# Mutating an antibody against a glutaredoxin domain

How does an antibody grip a surface where acidic side chains, an arginine and aromatic rings lie close together? Burying a ring is usually favorable, but burying a charge is costly unless a partner replaces the lost water. That is the problem posed by this site on a glutaredoxin domain-containing protein from Pseudomonadaceae.

Target: MSDNYLYQKDGCPFAAKASQLLDRHGITYRVHVFADETEERMFKEEQGVSTTPQIFLDGQRIGGYDELAAHFGEQPEPV

Starting antibody Fv: VH: QVQLQESGPGLVKPSETLSLTCTVSGFSVSYSALHWVRQAPGKGLEWLGVIDVRGKTEYNTPFTSRLTISVDTSKNQFSLKLSSVTAADTAVYYCARETPLPLAHWGQGTLVTVSS VL: EIVLTQSPDFQSVTPKEKVTITCRASQSVSKSLHWYQQKPDQSPKLLIKHASTLLSGIPSRFSGSGSGTDFTLTINSLEAEDAATYYCQQSRSFPFTFGQGTKLEIK

The two are predicted to dock like this:
Amino acid sequence: MSDNYLYQKDGCPFAAKASQLLDRHGITYRVHVFADETEERMFKEEQGVSTTPQIFLDGQRIGGYDELAAHFGEQPEPV
Amino acid sequence: QVQLQESGPGLVKPSETLSLTCTVSGFSVSYSALHWVRQAPGKGLEWLGVIDVRGKTEYNTPFTSRLTISVDTSKNQFSLKLSSVTAADTAVYYCARETPLPLAHWGQGTLVTVSS
Amino acid sequence: EIVLTQSPDFQSVTPKEKVTITCRASQSVSKSLHWYQQKPDQSPKLLIKHASTLLSGIPSRFSGSGSGTDFTLTINSLEAEDAATYYCQQSRSFPFTFGQGTKLEIK
């Protein structure tokens, strides 16, 4: 499905953990790295969220890394 | 300022390879999924494919055997190669940037004519 | 593949009138449906994302609605500059697909 996404700032440790988790579960997804703070702010306002990264699976927003770990029934690892 | 600009030959002979480059400024090609879309004269828009920030590609079904999309991060460019072209491949070719989901930034388009 | 069918294919309209364009998907795309405007010899311009979110700088006379399979683009009071071809596009699944387009002309 093309509706799997990871939205992140460049160099974010939580995003790196989310990518590792998605890869381990064989999930195909696309990554969007915000070009600047304006793009990230617009995204947060649109989605009603206060933090990034944000993960979408099948068009549904899962949340950040901790929420993704819970989605797979796993404990989040510290960053 | 985000900008995308297509470049390449405007005329390609049948059976040869169509090769286009999209030069990008205002963001790194490694930050977004990047798409190619085309439009035959007088026709609608046709999605060709995408390359994501990790280098994974997805191609529209009719093009899976002929289409290659690649990235050159050192030049901040990405490219399209379409092999074995026919007159049916005559179109305006657009490059586009995927920003939070939809294709918000497009190049101006470049007409490629496939003719003997 | 998700097929998007727009209606009508063509419409000749009087300025100031309300215009409605529909897009029907062959299977659910949830809210992953976007609308573009394309004027002659120009690149497509994104108007509305995720069915109903109007992009910054787009006139408020444009609006979108729908979810699942049935979507509508509305222009509440048509301006002469709105003469263009309009496309819906889904991003729910690969391949991404566009509707066949709706051409609006001014009477």

Every structure and outcome here is computed, with nothing measured. Numbering runs sequentially along each chain and follows no antibody scheme. Each step is compared with the baseline, the best design up to that point.

## Step 1: light-chain F96→H

Q: Can histidine replace this CDR-L3 phenylalanine?

A: The mutation is predicted to be damaging and is dropped. Phenylalanine only grazes target S2, Y5 and R30, yet the variant cannot be placed reliably. The nonpolar ring may support the neighboring loops.

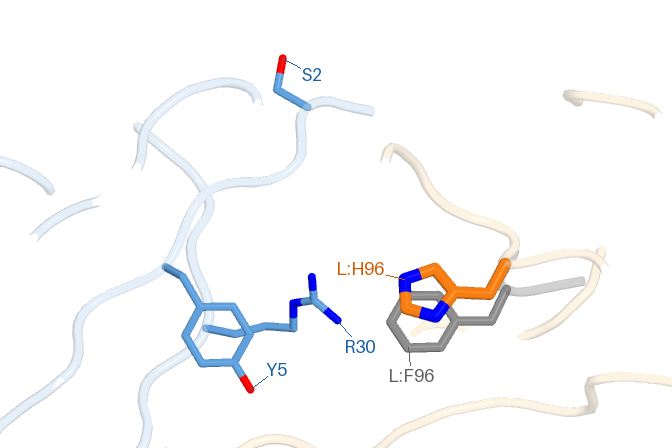
Light-chain F96→H, with the old side chain gray, the new one orange and target S2, Y5 and R30 blue. Throughout, dashed lines are the polar contacts of just the one model drawn; the description keeps to bonds found in a majority of the models.

## Step 2: heavy-chain A33→P/P100→F, light-chain S30→R

Q: What follows from changing CDR-H1, CDR-H3 and CDR-L1 together?

A: The variant comes out far ahead in the prediction and becomes the baseline. Heavy-chain F100 keeps proline's contacts with target Y7 and F43 and adds F34, M42 and E46, apparently covering a largely nonpolar patch more fully. Heavy-chain P33 rests against target R30 and H32, where alanine offers little contact. Light-chain R30 forms a new salt bridge with target D58. No single mutation can take the credit.

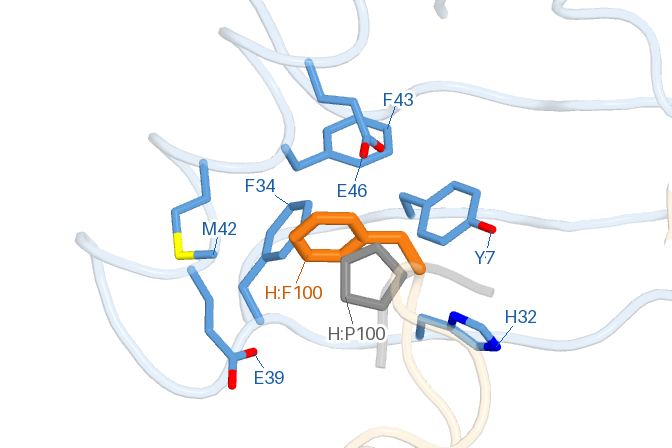
Heavy-chain P100→F among target Y7, F34, M42, F43 and E46.

## Step 3: heavy-chain G26→E, light-chain S93→K/F94→L

Q: How do two new charges and a leucine fare?

A: They underperform badly in silico, so the baseline stands. Light-chain L94 loses phenylalanine's packing against target R30, and the backbone hydrogen bond from light-chain position 93 shifts from target S2 to D3. Heavy-chain E26 finds no lasting partner. CDR-L3 may be seated differently, though the cause is not isolated.

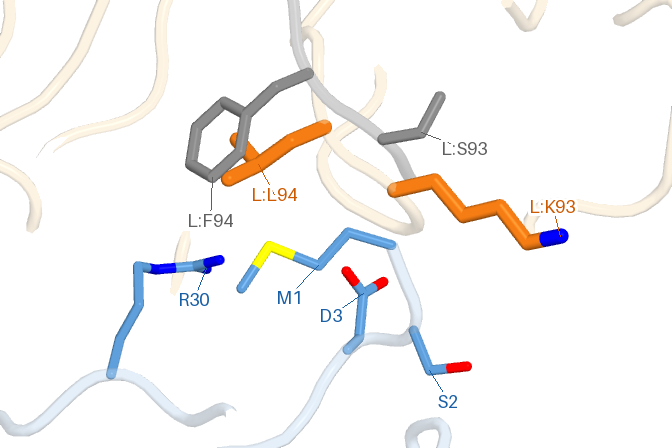
Light-chain S93→K/F94→L beside target M1, S2, D3 and R30.

## Step 4: heavy-chain Y31→H/R54→K/F100→K

Q: What if a contact residue changes in each heavy-chain loop?

A: The result is a far poorer predicted binder and is discarded. In the baseline, heavy-chain Y31 lies against target D10, V33 and A35, while heavy-chain R54 bonds to target D23 and Y29. The variant has no dependable placement. Putting lysine's charge on the nonpolar patch is one plausible cause.

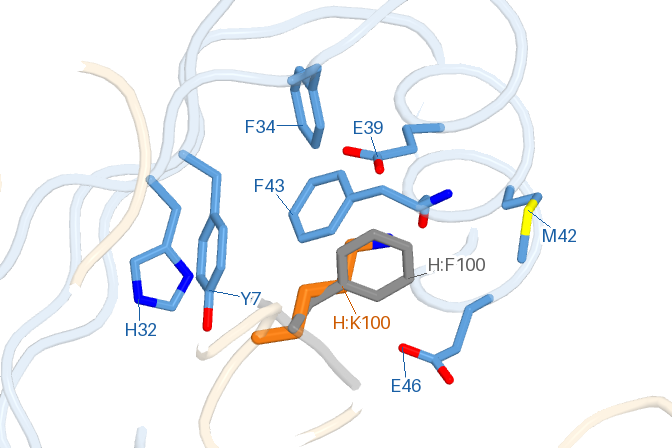
Heavy-chain F100→K, overlaid on the baseline pose, with target Y7, F34, M42 and F43.

## Step 5: heavy-chain S32→L

Q: Does leucine suit this CDR-H1 position?

A: It is predicted to weaken binding greatly, and serine stays. Serine just brushes target V31 and V33, and leucine yields no convincing complex. There may be too little room for a larger side chain.

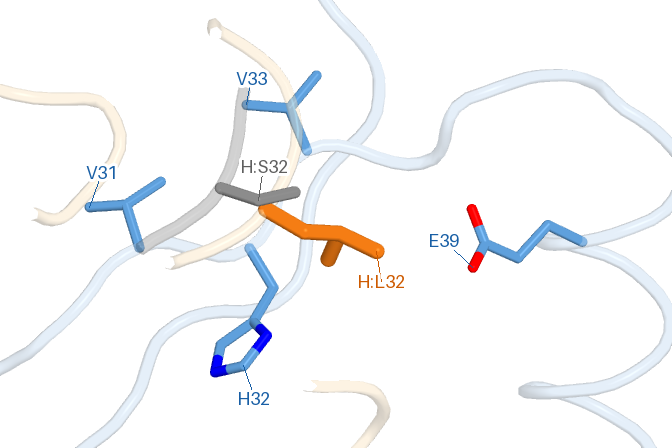
Heavy-chain S32→L near target V31, H32, V33 and E39.

## Step 6: heavy-chain E98→H

Q: What does histidine do in place of this CDR-H3 glutamate?

A: It comes out far behind in the prediction and is not kept. Glutamate forms a salt bridge with target R30 and a hydrogen bond with target H32. Histidine cannot supply the negative charge, which may explain why the variant's pose is uncertain.

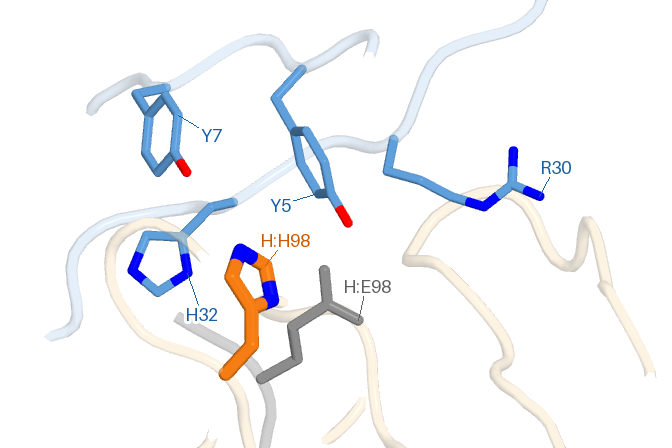
Heavy-chain E98→H with target Y5, Y7, R30 and H32.

## Step 7: heavy-chain V53→Y/R54→N/R97→V

Q: How does the design respond to a new tyrosine and two arginine replacements?

A: The set is predicted to be very damaging, leaving the baseline unchanged. Heavy-chain V53 ordinarily meets target V31, while heavy-chain R54 and R97 pair with target D23 and E39. No reliable pose emerges, perhaps because both salt bridges go, although tyrosine's bulk could also matter.

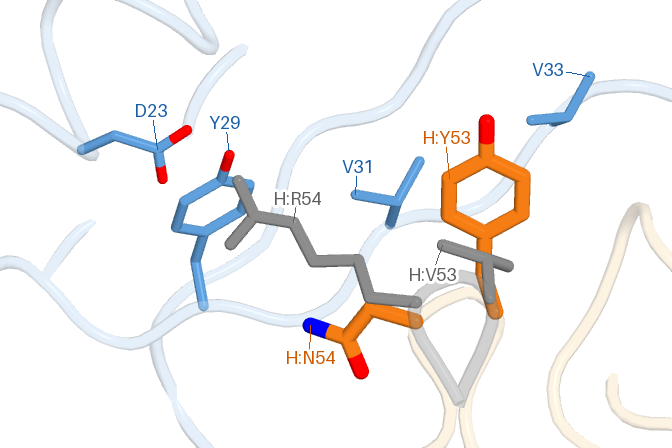
Heavy-chain V53→Y/R54→N beside target D23, Y29, V31 and V33.

## Step 8: light-chain S32→H

Q: What does histidine bring to this CDR-L1 position?

A: It gives a much poorer predicted binder and is dropped. Histidine packs and hydrogen-bonds with target D3, which serine only skims. Elsewhere, heavy-chain E98 loses its hydrogen bond to target H32, and heavy-chain F100 loses target M42. The local gain may come at the expense of CDR-H3's fit.

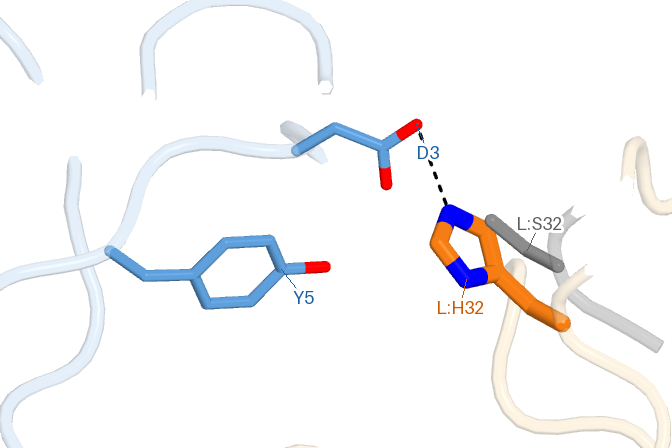
Light-chain S32→H near target D3 and Y5.

## Step 9: light-chain K31→T

Q: Does exchanging this CDR-L1 lysine for threonine matter?

A: The mutation is predicted to be tolerated, with about the same result, and the baseline keeps lysine. Neither side chain holds a steady contact with the target.

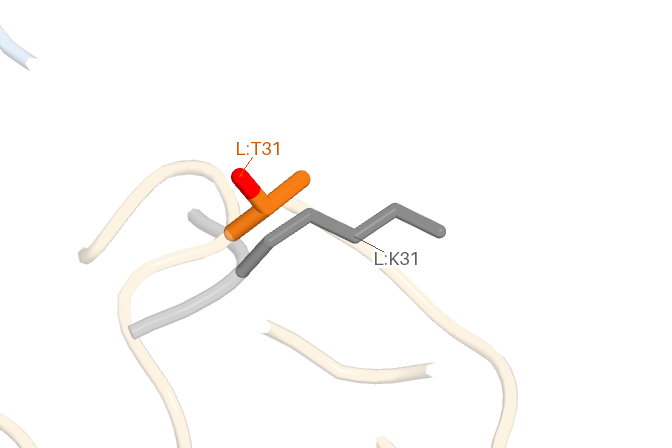
Light-chain K31→T, with no target residue close enough to draw.

## Step 10: heavy-chain T99→H

Q: How does a ring fare at this CDR-H3 position?

A: It underperforms by a wide margin in silico, so threonine remains. Threonine grazes target H32, and histidine adds only faint contacts with target Y7 and E39. Heavy-chain F27 and F100 lose target A35 and M42 respectively, suggesting that the extra bulk shifts nearby packing.

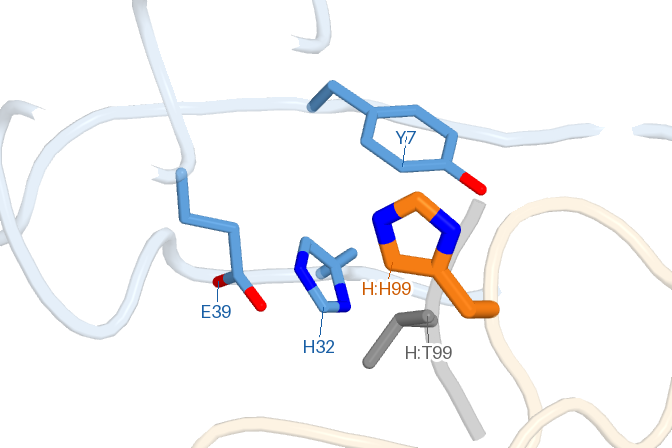
Heavy-chain T99→H beside target Y7, H32 and E39.

## Step 11: heavy-chain Y31→F/F100→W, light-chain S93→K

Q: What comes of two aromatic swaps and a CDR-L3 lysine?

A: The combination is predicted to be advantageous and becomes the baseline. Heavy-chain W100 covers the nonpolar patch, reaches target E39 and hydrogen-bonds to target E46. Heavy-chain F31 gives up tyrosine's hydrogen bond to target D10 and its contact with target A35, but still lies against target D10 and V33. Light-chain K93 preserves the backbone bond to target S2. This step alone cannot separate their effects.

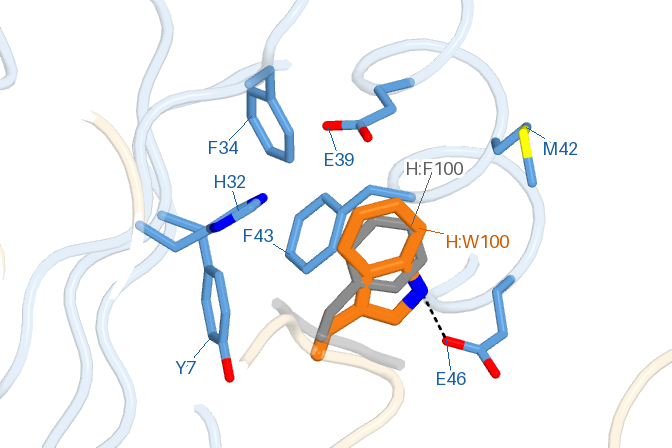
Heavy-chain F100→W among target Y7, F34, E39, M42, F43 and E46.

## Step 12: heavy-chain V53→L/E98→V/L101→K

Q: What if CDR-H2 gains bulk while CDR-H3 grows more positive?

A: These mutations are predicted to weaken binding sharply and are discarded. In the baseline, heavy-chain V53 meets target V31, heavy-chain L101 brushes target E46, and heavy-chain E98 pairs with target R30. The variant cannot be positioned with confidence. As in step 6, losing that salt bridge is a likely contributor.

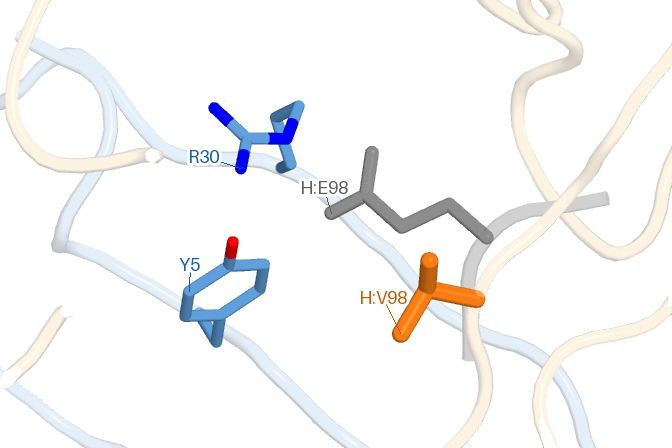
Heavy-chain E98→V, overlaid on the baseline pose, with target Y5 and R30.

## Step 13: heavy-chain W100→F

Q: How does phenylalanine compare with tryptophan when nothing else changes?

A: It comes out behind in the prediction, so tryptophan stays. Phenylalanine touches the same target residues but cannot donate a hydrogen bond to target E46. This isolates a benefit of tryptophan, plausibly from its ring NH and broader surface.

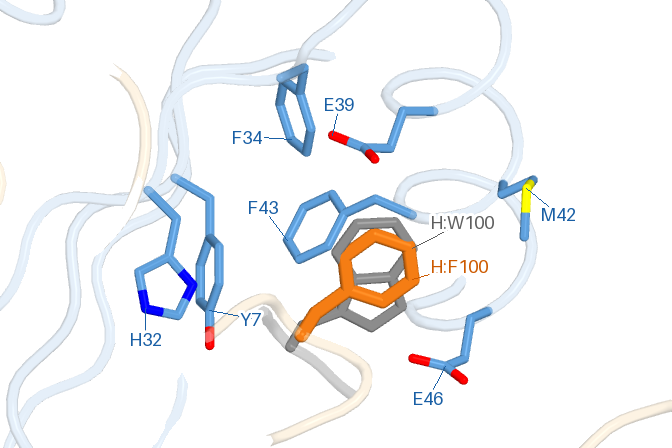
Heavy-chain W100→F among target Y7, F34, E39, M42, F43 and E46.

## Step 14: light-chain S91→E

Q: What does a negative charge do here in CDR-L3?

A: It is predicted to strengthen binding and joins the baseline. Glutamate keeps serine's backbone bond to target S2, adding a hydrogen bond to target Y5 and a salt bridge to target R30. That arginine now has an acidic partner from each chain, a likely source of the gain.

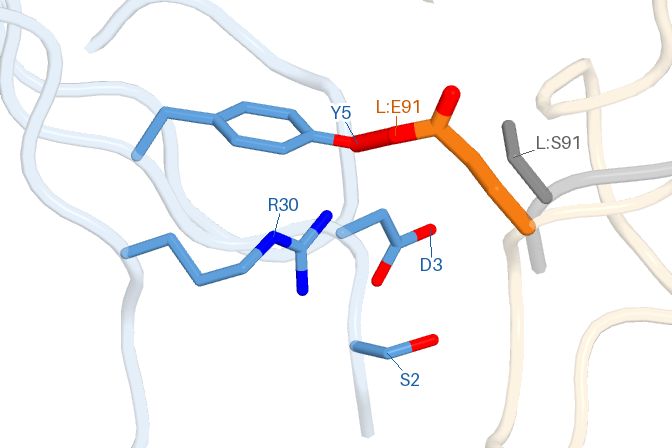
Light-chain S91→E with target S2, D3, Y5 and R30.

## Step 15: heavy-chain S32→E, light-chain E91→D/F96→G

Q: How do a new acid, a shorter acid and a glycine fare together?

A: They fall far behind in the prediction and are dropped. No trustworthy pose emerges. Light-chain D91 may be too short to reach target Y5 and R30. However, the other two positions, despite their faint contacts, are also sensitive in steps 1 and 5, so the cause stays open.

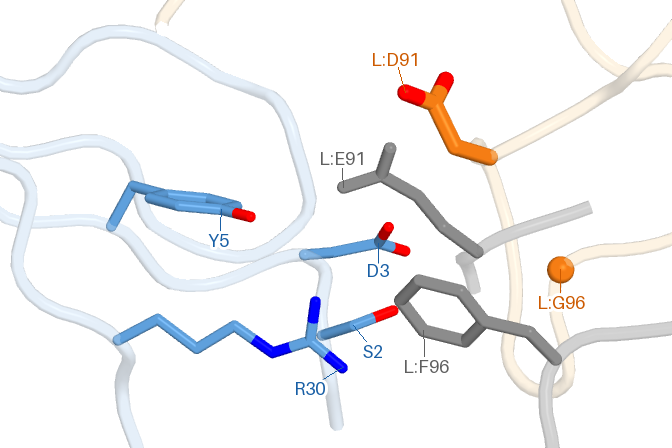
Light-chain E91→D/F96→G with target S2, D3, Y5 and R30.

## The resulting design

The best design comes from step 14 and far outperforms the start in silico, with a confidently predicted interface. It carries heavy-chain Y31→F/A33→P/P100→W and light-chain S30→R/S91→E/S93→K.

Final sequence: VH: QVQLQESGPGLVKPSETLSLTCTVSGFSVSFSPLHWVRQAPGKGLEWLGVIDVRGKTEYNTPFTSRLTISVDTSKNQFSLKLSSVTAADTAVYYCARETWLPLAHWGQGTLVTVSS VL: EIVLTQSPDFQSVTPKEKVTITCRASQSVRKSLHWYQQKPDQSPKLLIKHASTLLSGIPSRFSGSGSGTDFTLTINSLEAEDAATYYCQQERKFPFTFGQGTKLEIK

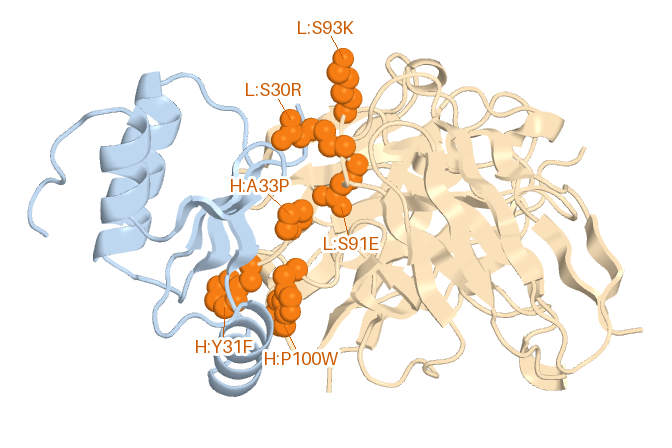
The final complex, with the target pale blue, the binder pale orange and side chains that differ from the start as orange spheres.

## What this target wants

The predictions favor a large aromatic at heavy-chain position 100, preferably tryptophan, which covers target Y7, F34, M42 and F43 while bonding to E46. They also favor glutamates at heavy-chain 98 and light-chain 91, both paired with target R30.

Around this center, the favored design meets acids with bases: heavy-chain R54 and R97 pair with target D23 and E39, light-chain K49 with target E46, and light-chain R92 with target D3 and D58. Heavy-chain F31, P33 and V53 and light-chain F94 supply nonpolar packing, while backbone hydrogen bonds join CDR-L3 to target S2. None of these surrounding contacts is tested alone.

The predictions argue against removing the acid at heavy-chain 98, replacing light-chain F96, or adding bulk at heavy-chain 99 or position 32 of either chain. A residue with little target contact is not necessarily free to change.